The surface we are looking at lies mostly near the N-terminus of a peptidase M15A C-terminal domain-containing protein from Pseudomonadota, where loops run alongside short stretches of helix. Our binder is a nanobody. The structures and outcomes here reflect how a prediction model sees the interface, and none comes from the lab.

The target: MIDPQITPNFHLKEWKTHDGTGVPWDLIENVTKCAHNLQVLRNEIGKPITIISGFRNLTYNTKIGSKPTSQHVKGTAADIKVRGMSPKDVANAIEDLINDGKMDQGGVGVYSSFTHYDCRGKKARWRG

The starting nanobody: QVQLVESGGGSVQAGGSLRLSCAASGVFTGPNNMGWFRQAPGKQREFVAAIFPLGDSTYYADSVKGRFTITRDNAKNTMYLQMDSLKPEDTAVYYCNALDIGVGITIENYWGQGTQVTVSS

Backbone model:
């Protein structure tokens, strides 16, 4: 398995679908954009970011009951955890960076054990 | 502004080798991914190989893994694709691509004009 390093703290394999399939060729640009946005967050908070879900191929995404329009299917999204921060604290940090123009606008979702970020370009906010 | 120019294409018998070059003119504004894509007549453009700016890391399509090698010479601002054990299904126009990540996470996507590779049986 090739493990390209995209940014100082993020590798391509971190976006791989949990069924073992890699990021398809037409989504490399989207994953690159997502990874660079998360690198900005990483630099700001000064703590490691764990990606618990990145790209989801459509078959896997359907299997777990997610919508076919999910940003994970497009490679623009990541569900993340940061040790020592609540999912809400992570979301607030992302929100501040978006408002400061340092991260791309997109989706921010707060779940019980993780925070969702995507760089879709259109504001979306929710609780899961 | 970056311009990408491919060279090294041509005709070769199956089992032969070719080396493609992609010369970048201009200056990238930040880290940049570079890669090769190809498009056969009547088909969608498909990914071939990519090289990332950190860690000498590379990524290959399954169809070319073990036969193609992507490398990069930063001093010459040039990327290469060594294509060995060529097959007729490798026949396509090969395009160089670069993703330049600028200030404020602005991605500029550059494409070359393409170079023809023809593999005869």
């Amino acid at each position: 398995m090739i493990d390209p390093q995209i940014t100082p703290n993020f590798h391509l394999k971190e976006w791989k679908t949990h069924d073992g399939t890699g990021v398809p060729w037409d989504l490399i640009e989207n994953v690159t954009k997502c990874a660079h946005n998360l690198q900005v967050l990483r630099n700001e908070i000064g703590k490691p970011i764990t990606i618990i879900s990145g790209f989801r191929n459509l078959t896997y995404n359907t299997k777990i009951g997610s919508k076919p329009t999910s940003q994970h299917v497009k490679g623009t999204a990541a569900d993340i955890k940061v040790r020592g921060m609540s999912p809400k604290d992570v979301a607030n940090a992302i929100e501040d960076l978006i408002n400061d123009g340092k991260m791309d606008q997109g989706g921010v979702g707060v779940y019980s054990s993780f925070t969702h970020y995507d760089c879709r370009g259109k504001k979306a906010r929710w609780r899961g | 502004q970056v311009q990408l120019v491919e060279s090294g294409g041509g005709s070769v018998q199956a089992g032969g080798s070719l080396r493609l070059s992609c010369a970048a003119s201009g200056v990238f504004t930040g880290p940049n991914n570079m890669g090769w894509f190809r498009q056969a007549p009547g088909k969608q453009r498909e990914f071939v190989a990519a090289i990332f700016p950190l860690g000498d890391s590379t990524y290959y399509a399954d169809s070319v893994k073990g036969r193609f090698t992507i490398t990069r010479d930063n001093a010459k601002n040039t990327m290469y694709l060594q294509m060995d054990s060529l097959k007729p299904e490798d026949t396509a126009v090969y395009y160089c691509n670069a993703l330049d990540i600028g200030v404020g996470i602005t991605i500029e996507n550059y494409w070359g004009q393409g170079t023809q590779v023809t593999v005869s049986s």

Numbering runs sequentially along each chain, without an antibody scheme. Every edit is to the binder, and each design is compared with the best design so far. At the outset, the model cannot place the nanobody with confidence.

## Design 1: position 52

We begin in CDR2 with F52R, and predicted binding is weaker. An aromatic ring gives way to a flexible, positive side chain, but neither version docks convincingly, so contacts cannot tell us why. We keep Phe52.

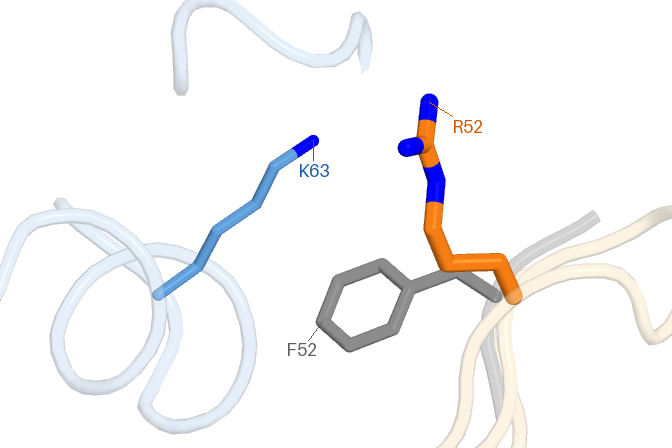
F52R near target Lys63, with the old binder laid onto the new pose, the old side chain in gray, the new in orange and the target in blue. The close-ups each come from a single predicted structure, whose polar contacts are dashed; a bond that most other predictions lack is treated as absent in the text.

## Design 2: position 33

N33I, in CDR1, is predicted to be advantageous. Now we have a pose to read, in which Ile33 grazes the target's Trp25, Ile28 and Thr32. That patch is largely nonpolar, so a hydrocarbon side chain probably suits it better than asparagine's amide. The edit stays.

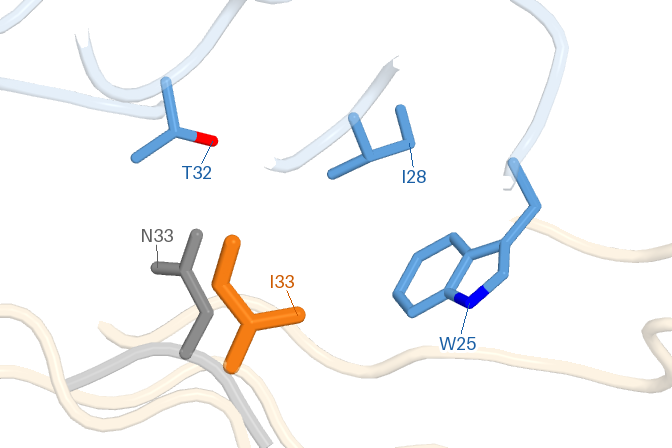
N33I with target Trp25, Ile28 and Thr32.

## Design 3: position 54

With L54I, in CDR2, predicted binding is stronger. Both isomers rest against the target's Gln5, Thr7 and Pro8, while binder Tyr59 gains contact with target Trp25. Branching nearer the backbone may seat the loop differently. We carry Ile54 forward.

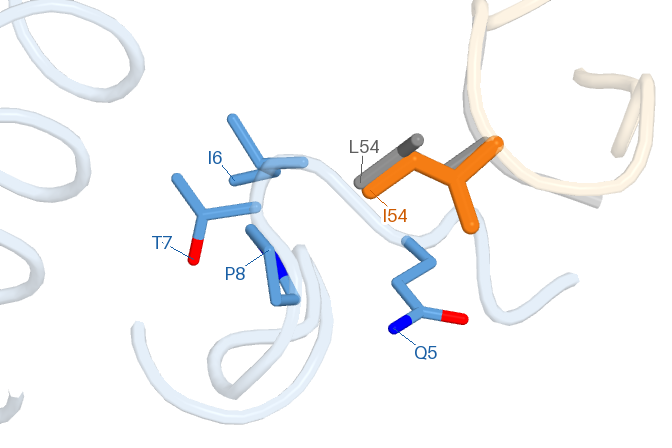
L54I beside target Gln5, Ile6, Thr7 and Pro8.

## Design 4: position 101

In CDR3, I101D scores far below the best design so far. Ile101 lies against Thr32 and His36 on a target helix, and with aspartate there the model no longer settles on a pose. Shielding a carboxylate from water is costly, which could explain it. Ile101 remains.

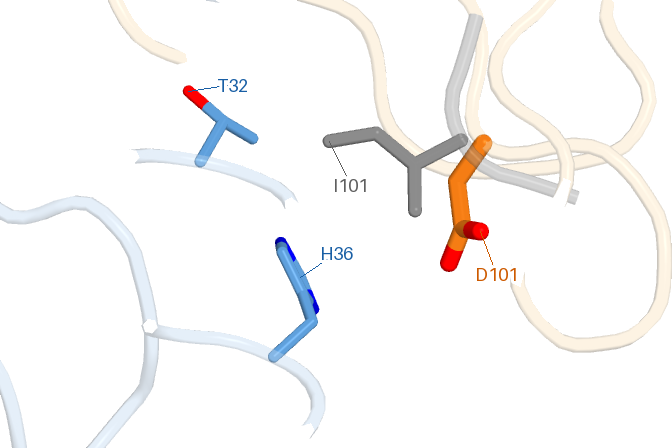
I101D with target Thr32 and His36, the variant laid onto the earlier design's pose.

## Design 5: position 54

I54E is predicted to be very damaging. Where isoleucine covers target Gln5, Thr7 and Pro8, glutamate leaves the whole docking uncertain. Those residues offer no positive charge to pair with, so we seem to surrender nonpolar contact for nothing. We drop the edit.

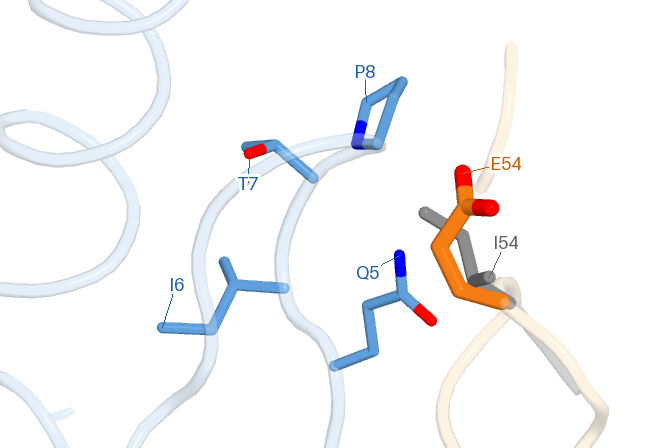
I54E with the target stretch from Gln5 to Pro8.

## Design 6: position 104

G104R, in CDR3, is predicted to be tolerated, with no real change. Glycine just brushes target Asp104, and arginine extends that light touch to the target's Gly101 and Lys102. You might hope for a salt bridge to the aspartate, but none appears. We stay with glycine.

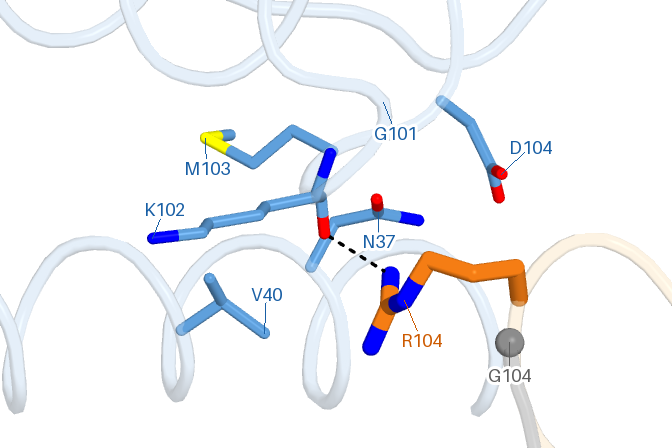
G104R near target Gly101, Lys102, Met103 and Asp104.

## Design 7: position 54

The I54T design is expected to be a much weaker binder. The fit against target Gln5, Thr7 and Pro8 gives way to an unreliable pose. Threonine branches like isoleucine but is smaller and polar, so branching alone seems insufficient. Taken with leucine and glutamate, this suggests a need for nonpolar bulk. We retain Ile54.

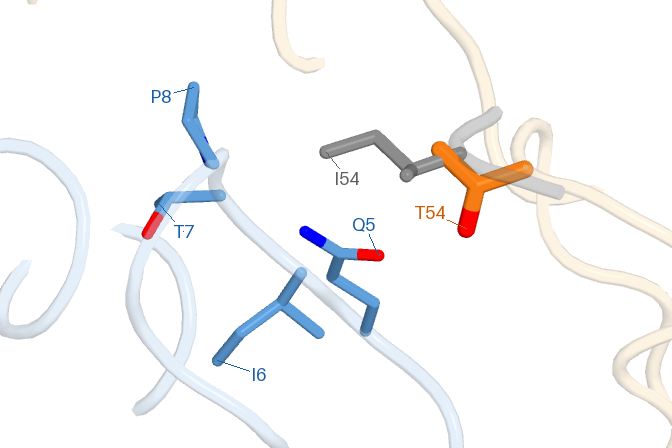
I54T alongside target Gln5, Ile6, Thr7 and Pro8.

## Design 8: position 50

A50L, in CDR2, scores about level with the best design so far. Alanine sits against target Trp25, whereas leucine meets Ile28, and the binder's Phe52 and Tyr59 both lose the tryptophan. The added bulk apparently trades old contacts for new, so Ala50 stays.

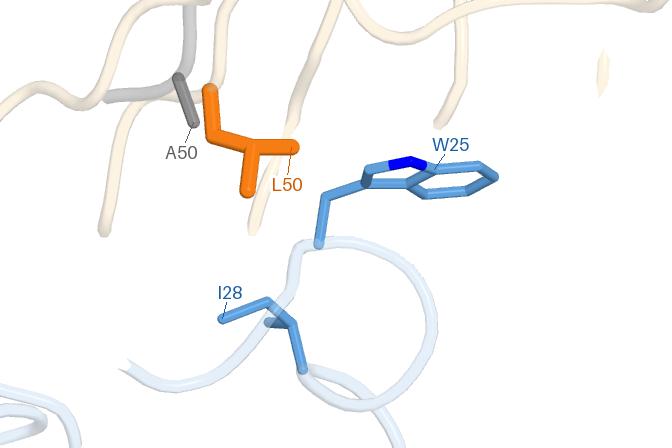
A50L with target Trp25 and Ile28.

## Design 9: positions 57 and 59

For S57G+Y59M, both in CDR2, predicted binding is much stronger. Ser57 contacts target Pro4 and hydrogen-bonds to the backbone of Gln5, while glycine only skims Ile2 and Pro4. Tyr59 lies on target Pro4 and Trp25, while methionine nestles among Leu12, Trp25 and Ile28. Binder Leu99 also reaches Trp25, and Phe52 leaves it.

Flexible methionine may fit that hydrophobic cluster better than a rigid ring, and glycine may let the loop adjust. We cannot divide the credit, and both edits go forward.

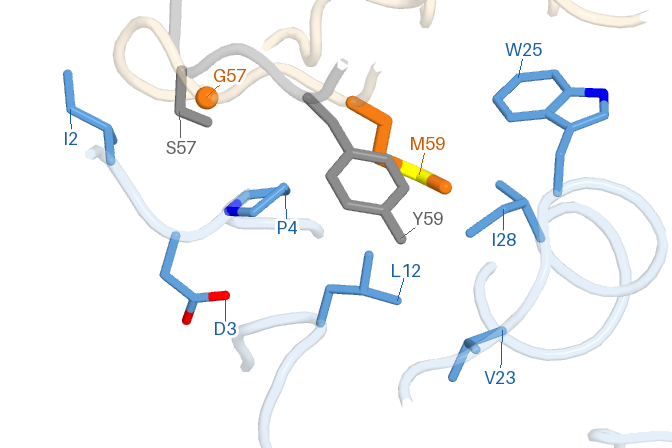
S57G+Y59M with target Ile2, Pro4, Leu12, Trp25 and Ile28.

## Design 10: positions 105 and 107

I105N+I107Y, in CDR3, is computed to be unfavorable. Ile105 spans target Lys33, His36 and Asn37, but asparagine offers only a hydrogen bond to Asn37. At position 107, contact moves from target Glu29 to Lys33. Binder Leu99 shifts from Trp25 to Glu29, and binder Asn109 gains a hydrogen bond to that glutamate. The new bonds may not repay the lost packing, though either edit could be responsible. We take neither.

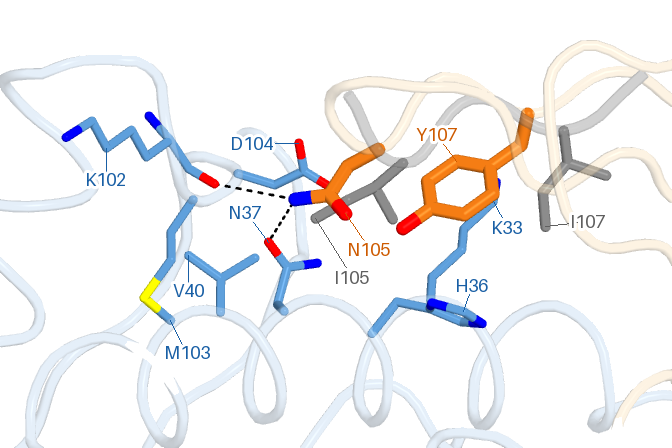
I105N+I107Y with target Lys33, His36 and Asn37.

## Design 11: position 107

I107Y alone scores below the best design so far. Tyrosine again meets target Lys33 in place of Glu29, binder Leu99 again leaves Trp25 for Glu29, and the Asn109 hydrogen bond returns. Binder Ile105 adds contact with target Asp104.

So tyrosine suffices for a setback, perhaps because its ring displaces the loop, and the effect of I105N remains unresolved. We keep Ile107.

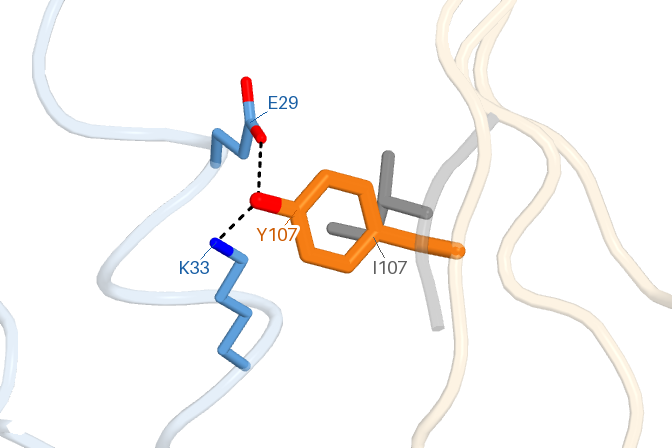
I107Y with target Glu29 and Lys33.

## Design 12: position 104

G104A leaves predicted binding essentially unchanged. Glycine's faint contact with target Asp104 disappears, and alanine finds no lasting partner. With glycine, arginine and alanine faring alike, this position probably contributes little. Glycine stays.

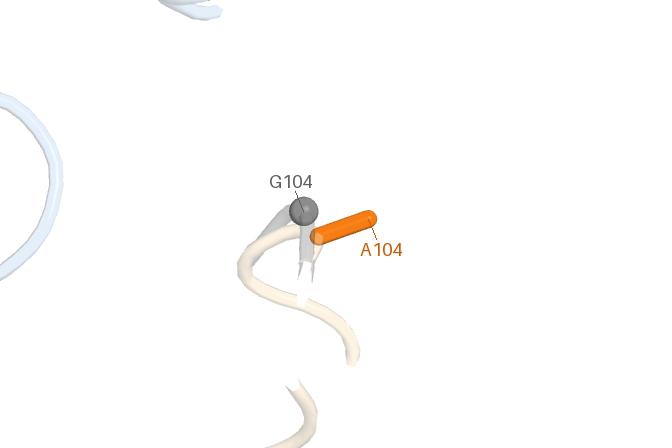
G104A, with no target residue close enough to draw.

## Design 13: position 58

T58D, in CDR2, is computed to be neutral. Threonine lightly touches target Ile2 and Pro4, while aspartate makes a backbone-to-backbone hydrogen bond with Ile2. Binder Met59 also picks up target Pro24. A backbone bond needs no particular side chain, which may be why aspartate adds no advantage. We leave Thr58 in place.

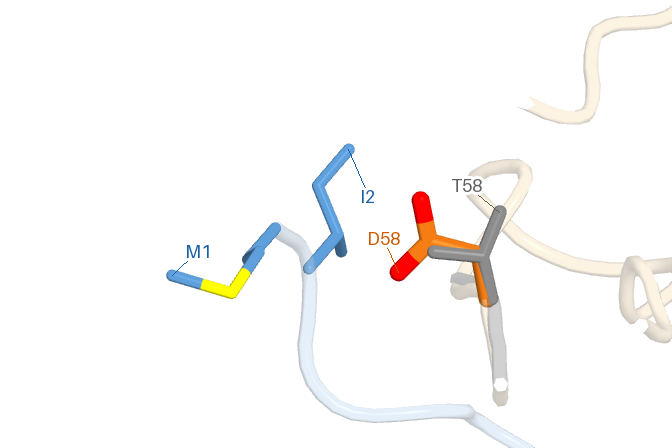
T58D beside target Met1 and Ile2.

## Design 14: positions 53 and 101

The P53A+I101V design is expected to be a stronger binder. In CDR2, proline's slight contact with target Gln5 is gone with alanine. In CDR3, valine keeps target His36 but gives up Thr32. Binder Phe52 also loses Ile28, and Ile54 loses Pro8.

These losses do not explain the gain, and neither edit is tested alone. Valine does preserve the nonpolar character that aspartate removes. We adopt both.

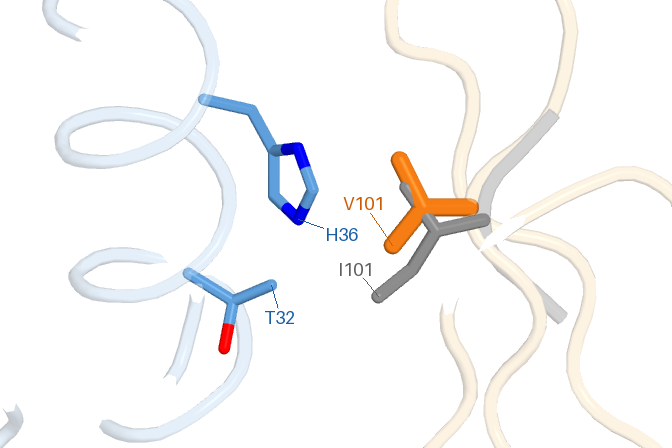
I101V with target Thr32 and His36.

## Design 15: position 100

D100K, in CDR3, is computed to be favorable. Neither aspartate nor lysine touches the target consistently, and binder Leu99 loses Trp25, so the contacts offer no explanation. Reversing the charge might act through loop shape or longer-range electrostatics. We keep Lys100.

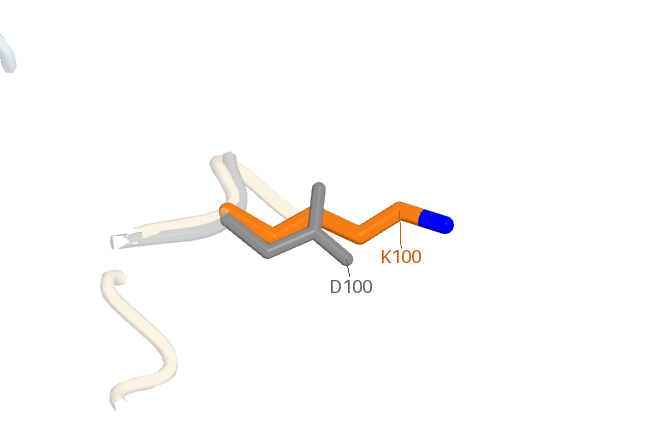
D100K, with no target residue near enough to show.

## What this target wants

The best design overall carries N33I+P53A+L54I+S57G+Y59M+D100K+I101V. It scores far above the start, and its predicted interface is confident.

Its sequence: QVQLVESGGGSVQAGGSLRLSCAASGVFTGPNIMGWFRQAPGKQREFVAAIFAIGDGTMYADSVKGRFTITRDNAKNTMYLQMDSLKPEDTAVYYCNALKVGVGITIENYWGQGTQVTVSS

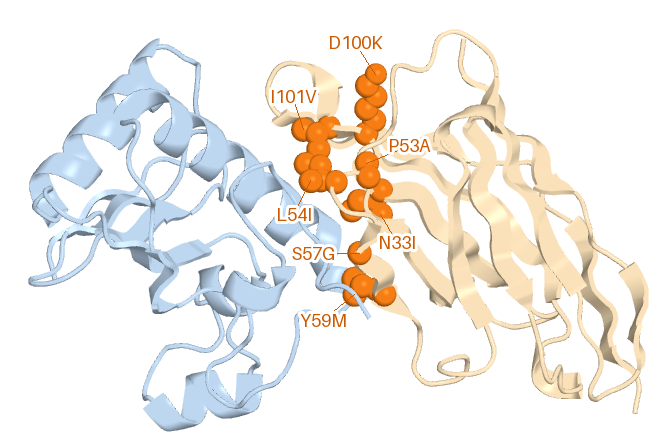
The final complex, with the target in pale blue, the binder in pale orange and side chains that differ from the start as orange spheres.

The predictions favor a hydrophobic surround for target Trp25, supplied by the binder's Ile33, Ala50, Met59 and framework Phe37 and Phe47. Met59, introduced with Gly57, also reaches target Leu12 and Ile28.

Along the target's N-terminal loop, they favor a sizable aliphatic residue at binder position 54, preferably isoleucine, against Gln5 and Thr7. Binder Phe52 covers Pro4, Tyr60 meets Met1, and Thr58 bonds to Ile2 through the backbone.

On the helical face, they favor aliphatic side chains in CDR3: Leu99 on target Glu29, Val101 on His36, Ile105 across Lys33, His36 and Asn37, and Ile107 on Glu29 and Lys33. Binder Asn109 adds a hydrogen bond to Glu29. Lysine is preferred to aspartate at binder position 100, despite making no steady contact.

The modelled outcomes argue most strongly against glutamate or threonine at binder position 54 and aspartate at 101, and also against tyrosine at 107 and, in the starting context, arginine at 52. Positions 50, 58 and 104 tolerate the substitutions tried, with no predicted gain.